The target is the bacterial large ribosomal subunit protein bL17.

Target sequence: MRHRVGGRKLQRTSSHRLALFRNQSAALIKHEQIITTLAKARELRPYTEKLITLAKKGGLANRRLAHSRLLDDTQLKKLFDVLAERYKDRNGGYTRIIKAGIRASDAAQMAVIELVDRDTTAKGQDSGPVQVEEQENEEA

Starting nanobody (VHH), numbered sequentially along the chain: QVQLQESGGGLVQAGGSLRLSCAASGSVSSNNFMGWYRQAPGKQREFVAISNPVQTYYAGSVKGRFTISRDNAKNTVYLQMNSLEPEDTAVYYCNVIQRGEKYWGQGTQVTVSA

The predicted pose of the binder on its target:
């Protein structure tokens, strides 16, 4: 109802923008360091930091809200099981943006965005408990 | 502290190739972005290529001609430059991004003659 009156243009823009943020926030949580344009990094920072804040608060309601924004079950688990604990004593500032220069060909300002105190072994693999759950319970 | 040493620059004719190397010493994680920038006379330093183990990204003007690669055992990043053009003439700088800071080498001159 709201979306039908004023929202056709906003729905299209919101769906595209939301899909972009979902994909990039999942990549940032998974890899803990990514490169993108500076403009995208600046928008991604508050989006990802709100997810970390929800994970720190914990509980089913906050998990469901974070899931609605992230939609990636694997990274949701990492967010709540790993990142919430990592940042439990930090009040905001969970991400850092480093300008990576301007491309002369298209003038895009590039930036690296990363998690503060990131796991440097996160090489496109999940660094959270998903990868350990069934295999660690087996005896050799 | 990170220290970077570039090598492999020189004079080459248009259409030629060069391979730049950058050895990193000190405490450098293999997972940090390392890359190449260049600065032509009178211009700002510009992005050329950057990579970590997951992402590789090129400036549009060099995509398809330049290839960044990395030897983590040697803490060395390479830039293979093919089909060089006079517009590629610049000082090429190696870079690493670690703990929110950028570290630079001293640069190596690449000159492409017509």
């Amino acid at each position: 109802m709201r979306h039908r009156v004023g929202g056709r243009k906003l729905q299209r823009t919101s769906s595209h923008r939301l899909a972009l943020f979902r994909n990039q926030s999942a990549a940032l949580i998974k890899h803990e360091q990514i490169i993108t344009t500076l403009a995208k990094a600046r928008e991604l920072r508050p989006y990802t930091e709100k997810l970390i804040t929800l994970a720190k608060k914990g509980g089913l309601a906050n998990r469901r809200l974070a899931h609605s924004r992230l939609l990636d079950d694997t990274q949701l688990k990492k967010l709540f099981d790993v990142l919430a604990e990592r940042y439990k004593d930090r009040n905001g500032g969970y991400t850092r943006i480093i300008k990576a220069g301007i491309r002369a060909s298209d003038a895009a300002q590039m930036a690296v965005i990363e998690l503060v105190d990131r796991d440097t072994t996160a090489k496109g693999q999940d660094s959270g408990p998903v990868q350990v759950e069934e295999q660690e319970n087996e005896e050799a | 502290q990170v220290q970077l040493q570039e090598s492999g620059g020189g004079l080459v004719q248009a259409g030629g190739s060069l391979r730049l190397s950058c050895a990193a010493s000190g405490s450098v994680s293999s997972n940090n972005f390392m890359g190449w920038y260049r600065q032509a006379p009178g211009k700002q330093r510009e992005f050329v290529a950057i990579s970590n183990p997951v992402q590789t990204y090129y400036a549009g003007s060099v995509k398809g001609r330049f290839t960044i690669s990395r030897d983590n055992a040697k803490n060395t990043v390479y830039l293979q430059m093919n089909s060089l053009e006079p517009e590629d003439t610049a000082v090429y700088y190696c870079n690493v991004i670690q703990r929110g800071e950028k570290y630079w080498g001293q640069g190596t001159q690449v000159t492409v003659s017509a």

All structures and outcomes described here were computed rather than measured, so real binding may differ.

## Round 1: I50W and V54T

The nanobody mutations I50W and V54T made predicted binding weaker than that of the starting design, which remained the incumbent, or best design so far. Both sat in CDR2, the second of the three binding loops. One replaced a branched aliphatic side chain with a bulky aromatic ring system, and the other swapped a methyl group for a hydroxyl. Neither design could be placed reliably on the target, so there were no trustworthy contacts to explain the difference.

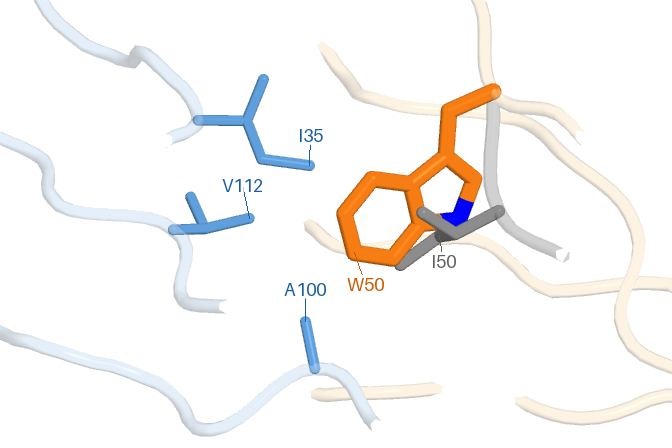
Close-up of I50W with target residues I35, A100 and V112, showing the old side chain in gray, the new one in orange and the target's residues in blue. Throughout, dashed lines are the polar contacts of just the one model drawn; the description keeps to bonds found in a majority of the models.

## Round 2: N31L and I97W

With N31L in CDR1 and I97W in CDR3, predicted affinity was lower. The pair added hydrophobic surface to two loops and removed a polar amide. Such surface generally helps only when it has a matching patch to lie against, and here the binding position stayed uncertain. Both mutations were dropped.

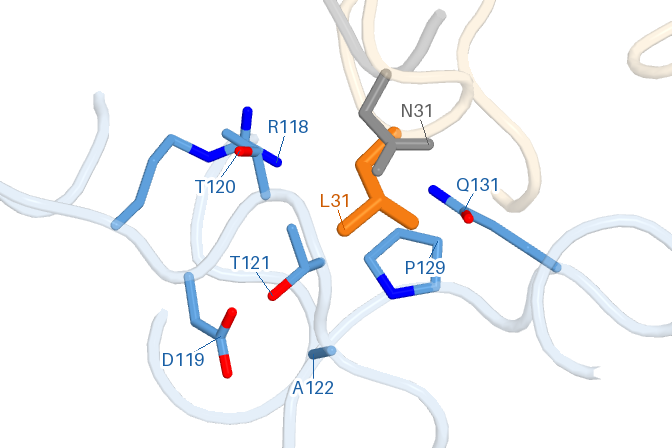
Close-up of N31L with target residues R118 through A122, P129 and Q131.

## Round 3: N31F, I50V and Y58E

Combining N31F in CDR1 with I50V and Y58E in CDR2 was expected to reduce affinity. The variant gained an aromatic ring at position 31, lost a carbon at 50 and traded a ring for a negative charge at 58. With three simultaneous mutations and no dependable model of the complex, the loss could not be assigned to any one of them. The incumbent stayed.

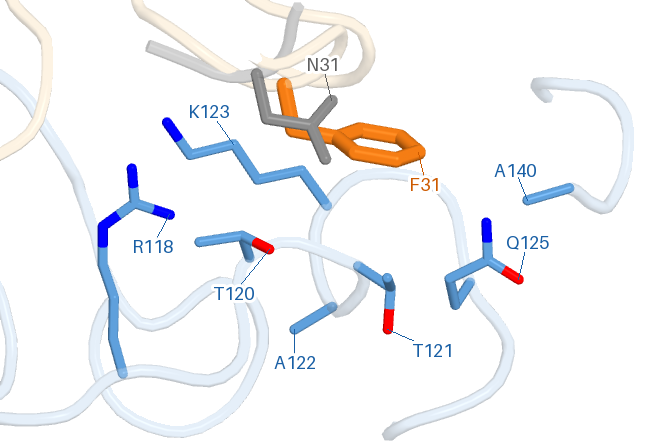
Close-up of N31F with target residues including R118, T120, A122 and K123.

## Round 4: N31D and Q55N

Predicted binding was weaker for N31D in CDR1 paired with Q55N in CDR2, and the pair was discarded. These were conservative mutations: the first turned an amide into an acid of similar shape, while the second kept an amide but shortened its reach. The nanobody still had no well-defined place on the target, leaving the cause unclear.

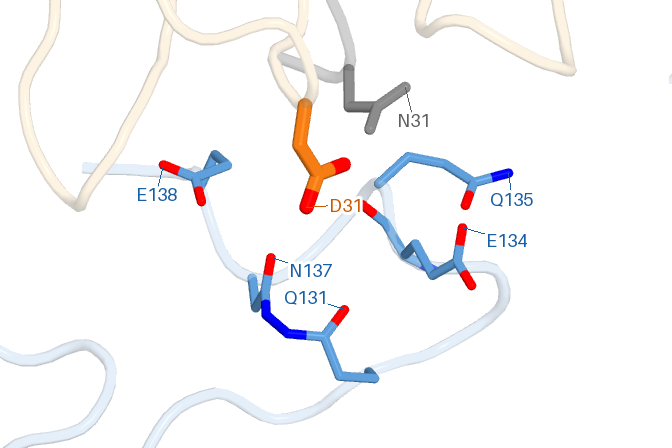
Close-up of N31D with target residues Q131, E134, Q135, N137 and E138, with the old binder laid onto the new pose.

## Round 5: I50R, Y57F and G100F

I50R and Y57F in CDR2, together with G100F in CDR3, gave a lower predicted affinity. Arginine put a long, charged side chain in place of a hydrophobic one, Y57F removed a hydroxyl, and G100F restricted a flexible point in the loop while adding bulk. Any of these could have mattered, but the modelled complex was too uncertain to tell. None was kept.

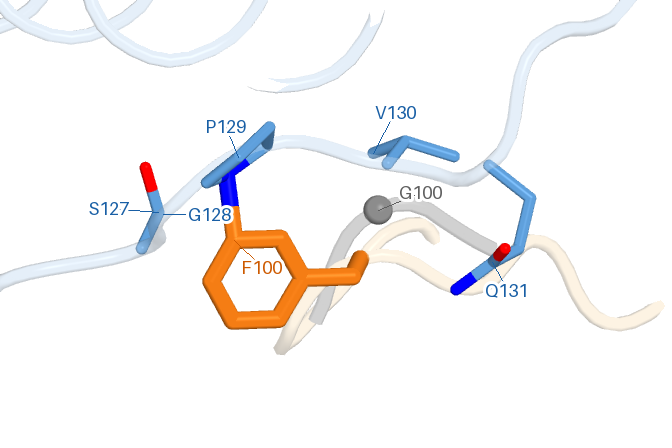
Close-up of G100F with target residues S127 through Q131, with the old binder laid onto the new pose.

## Round 6: N32D, Q55G and Y57F

The combination of N32D in CDR1 with Q55G and Y57F in CDR2 was expected to reduce affinity. It added a negative charge to one loop and stripped the other of a glutamine side chain and a tyrosine hydroxyl, both potential hydrogen-bonding groups. No reliable contacts were available to interpret, and the starting design carried on.

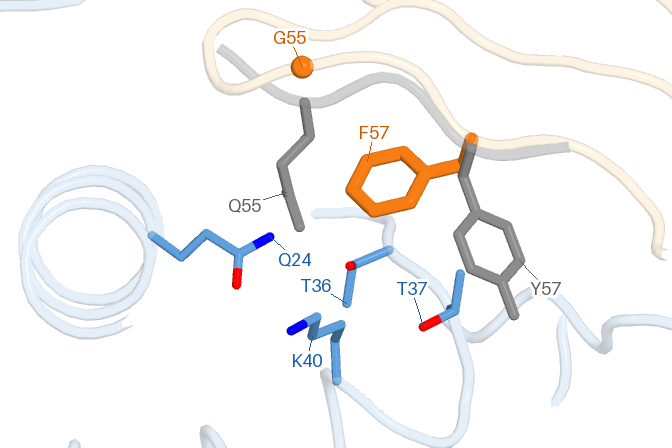
Close-up of Y57F and Q55G with target residues Q24, T36, T37 and K40, with the old binder laid onto the new pose.

## Round 7: Q55M

On its own, Q55M in CDR2 weakened predicted binding and was set aside. Methionine is about as long as glutamine but lacks its amide. Since this was a single mutation, it suggested that the polar tip mattered at position 55, although neither design was placed firmly enough to reveal a partner on the target.

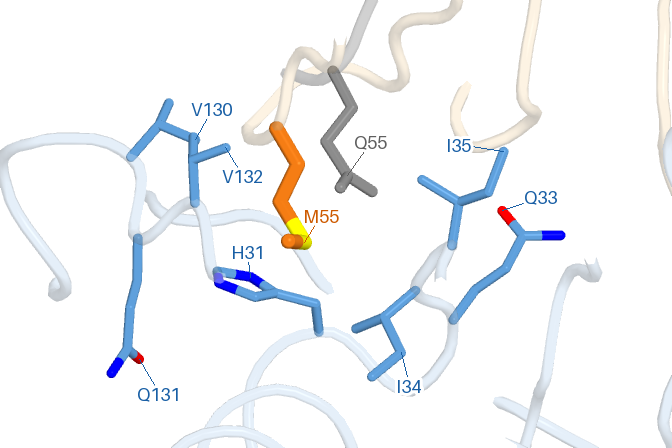
Close-up of Q55M with target residues including H31, Q33, I34 and I35.

## Round 8: Y57N

Y57N left predicted affinity about the same. Exchanging a large aromatic residue in CDR2 for a small amide is a substantial chemical change, so the tyrosine was apparently contributing little in this background. The binding position remained unresolved, and the incumbent was retained.

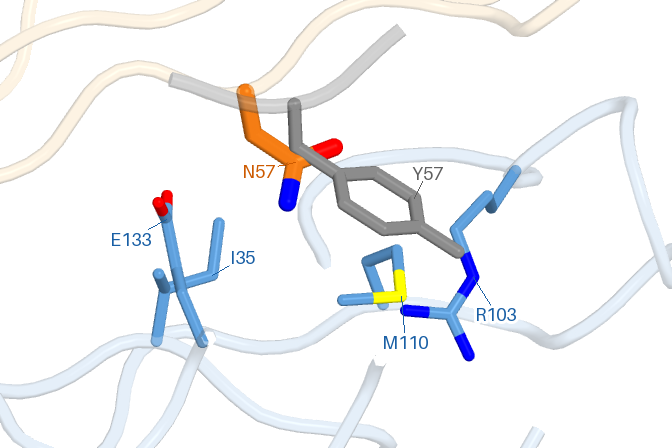
Close-up of Y57N with target residues I35, R103, M110 and E133.

## Round 9: N31G, F33H and I97P

Predicted affinity fell with N31G and F33H in CDR1 plus I97P in CDR3. Glycine loosens a backbone, proline constrains it, and histidine offers a smaller, more polar ring than phenylalanine. Loop shape and hydrophobic surface may therefore both have changed, but no credible pose emerged to distinguish the effects. All three were abandoned.

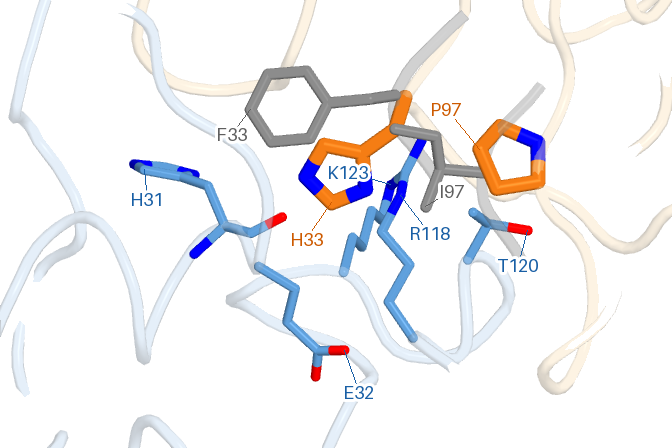
Close-up of F33H and I97P with target residues H31, E32, R118, T120 and K123, with the old binder laid onto the new pose.

## Round 10: A59Q

A59Q, at the end of CDR2, made predicted binding stronger, and this variant became the incumbent. The nanobody now took up a well-defined position, with its Q59 resting against A104 in a loop of the target.

Glutamine reaches farther than alanine, and its methylene groups can pack against a small nonpolar side chain. That extra reach may have helped settle the complex. With no reliable earlier pose for comparison, however, it was unclear whether this modest contact accounted for the whole gain.

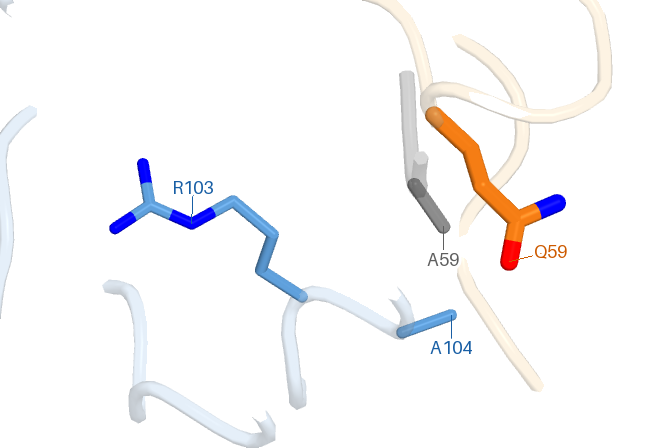
Close-up of A59Q with target residues R103 and A104.

## Round 11: P53D and Y57V

Adding P53D and Y57V, both in CDR2, was expected to enhance affinity, and both were carried forward.

The binder's P53 had only grazed target Q125, and D53 made similarly faint contact with target K123. An acid near a lysine could be favorable, though no salt bridge appeared. The binder's Y57 had hydrogen-bonded to target R103 and leaned on target M110, whereas the smaller V57 packed against I35 on a target strand, a natural pairing of branched hydrophobic side chains.

Elsewhere, the binder's framework residue F47 came to rest on target G101, while its N52 lost a hydrogen bond to the backbone of target Q33. The new packing may have outweighed the lost interactions, but neither mutation was tested alone.

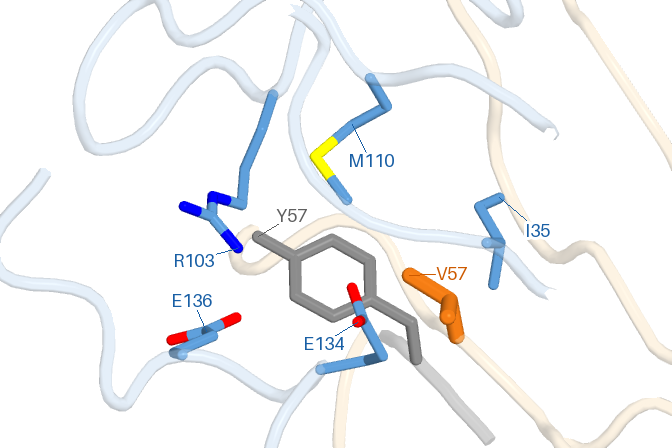
Close-up of Y57V with target residues including I35, R103 and M110.

## Round 12: E101G

Predicted binding was much weaker after E101G in CDR3, so the incumbent stood. The binder's E101 had made no consistent contact with the target, yet with glycine there the nanobody no longer had a reliable binding position.

The contacts did not explain this. One possibility is that placing a second glycine beside the binder's G100 made CDR3 too flexible to hold its shape. Another is that the negative charge had helped at a distance, since the target is rich in basic residues.

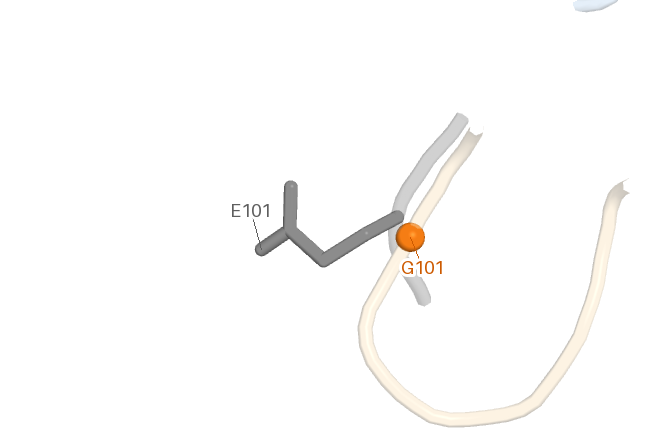
Close-up of E101G with the variant laid onto the earlier design's pose, where no target residue is close enough to be drawn.

## Round 13: Q55L

Q55L in CDR2 sharply lowered predicted affinity and was not kept. The binder's Q55 had lain against target I34 and I35 while hydrogen-bonding to the backbone of I35. With leucine, the complex could no longer be modelled with confidence.

Two neighboring isoleucines might seem to invite a hydrophobic partner, but their strand also presents polar backbone groups. Glutamine can pack with its stem and hydrogen-bond with its tip, while leucine can only pack. Losing that bond was a plausible cause. It would also fit the weaker prediction for methionine in round 7, and the variants carrying the shorter asparagine or glycine, although those included other mutations.

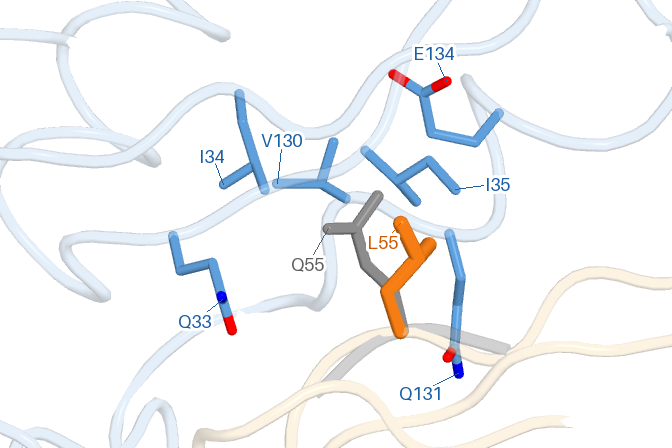
Close-up of Q55L with target residues including Q33, I34 and I35, with the variant laid onto the earlier design's pose.

## Round 14: N32P, N52D and R99S

N32P in CDR1, N52D in CDR2 and R99S in CDR3 together made predicted binding much stronger. All three entered the new incumbent, which sat on the target in a shifted pose.

The binder's N52 had scarcely reached target Q33, but D52 packed against target K123 and formed a salt bridge with it. The binder's N32 had hydrogen-bonded to target R118; P32 gave that up and only brushed K123. The bond to R118 came instead from the binder's S99, whose predecessor R99 had made marginal contact with target R96 and E114. Replacing arginine with a small, neutral hydrogen-bonding residue may have eased repulsion near the target's arginines, and proline may have stiffened CDR1.

Other contacts gathered around target K123, which gained a hydrogen bond from the backbone of the binder's N31 and packing from its V54. In exchange, N31 lost its bond to the backbone of target A122, the binder's F33 lost a backbone hydrogen bond to target Q33, and V57 left target I35. The better-enclosed lysine was a likely contributor, but the gain could be credited only to the three mutations together.

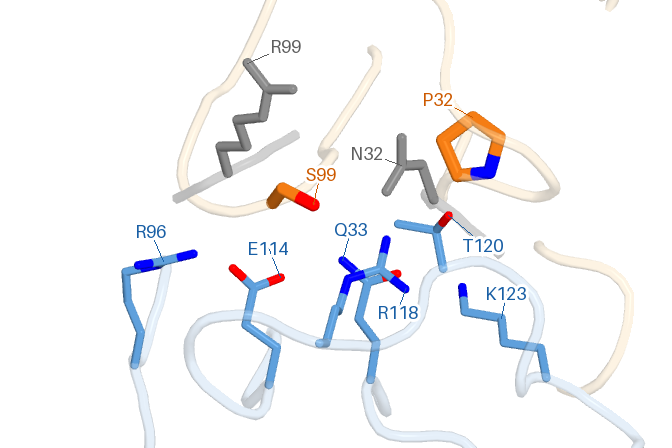
Close-up of R99S and N32P with target residues Q33, R96, E114, R118, T120 and K123.

## Round 15: F33L

F33L in CDR1 was expected to reduce affinity greatly, and the incumbent kept its phenylalanine. That ring had spread across target Q33, I34, I35 and V112. Leucine still reached I35 and V112 but lost Q33 and I34.

The changes extended to CDR3, where the binder's I97 came away from target V112 and its S99 lost the hydrogen bond to target R118. Hydrophobicity alone was apparently insufficient here. The broad, flat ring probably both covered the target's strands and helped position the neighboring loop.

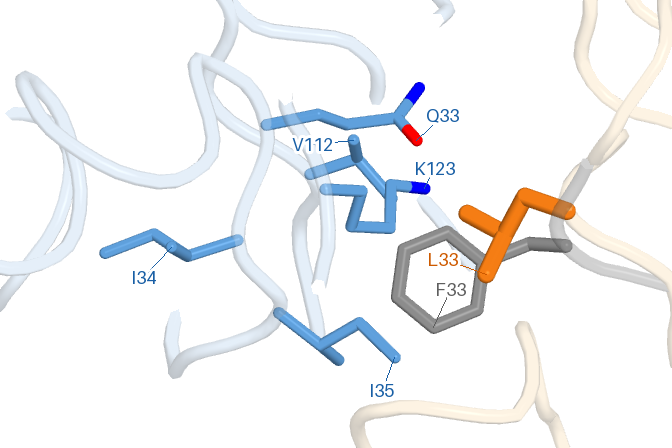
Close-up of F33L with target residues Q33, I34, I35, V112 and K123.

## The resulting design

The best design overall came from round 14 and carried N32P, N52D, P53D, Y57V, A59Q and R99S. Its predicted binding was much stronger than that of the starting nanobody, and its interface was modelled with confidence.

Final sequence: QVQLQESGGGLVQAGGSLRLSCAASGSVSSNPFMGWYRQAPGKQREFVAISDDVQTVYQGSVKGRFTISRDNAKNTVYLQMNSLEPEDTAVYYCNVIQSGEKYWGQGTQVTVSA

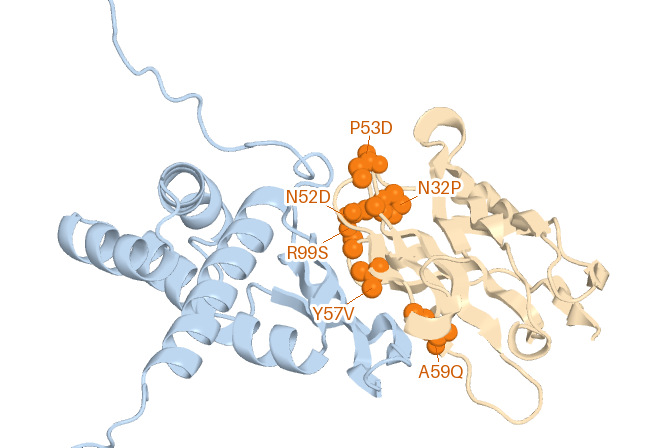
The whole final complex, with the target in pale blue, the binder in pale orange and the side chains that differ from the start as orange spheres.

## What the predictions favor against bL17

The predictions favor hydrophobic coverage of the target's strands around I34, I35, I98, A100 and V112. A broad aromatic ring at binder position 33 appears central, supported by aliphatic side chains at 50 (on target I35) and 97 (on target I98, A100 and V112). The framework contributes too, with the binder's Y37 against target A100 and its F47 now against target R103.

They also favor polar partners for the backbone of those strands. Glutamine at binder position 55 has the clearest support, combining packing with a hydrogen bond to the backbone of target I35. The binder's Y37 and K102 bond to the backbone of target A100 and K99, respectively, and the backbone of its G100 bonds to target E114.

At the target's basic loop, the preferred arrangement is an acid at binder position 52 paired with target K123, with the binder's N31 and V54 packed around that lysine. A small, neutral hydrogen-bonding residue at 99 suits target R118, while the binder's S29 and S30 meet target T120. These preferences rest on the final model and on mutations made together, so they are less certain individually. Positions 57 and 59 figured in earlier gains but were not among the final interface's main contacts.

The predictions argue against shrinking the binder's F33 to leucine, replacing its Q55 with a hydrophobic side chain, or putting glycine in place of its E101, which mattered even without a steady contact with the target.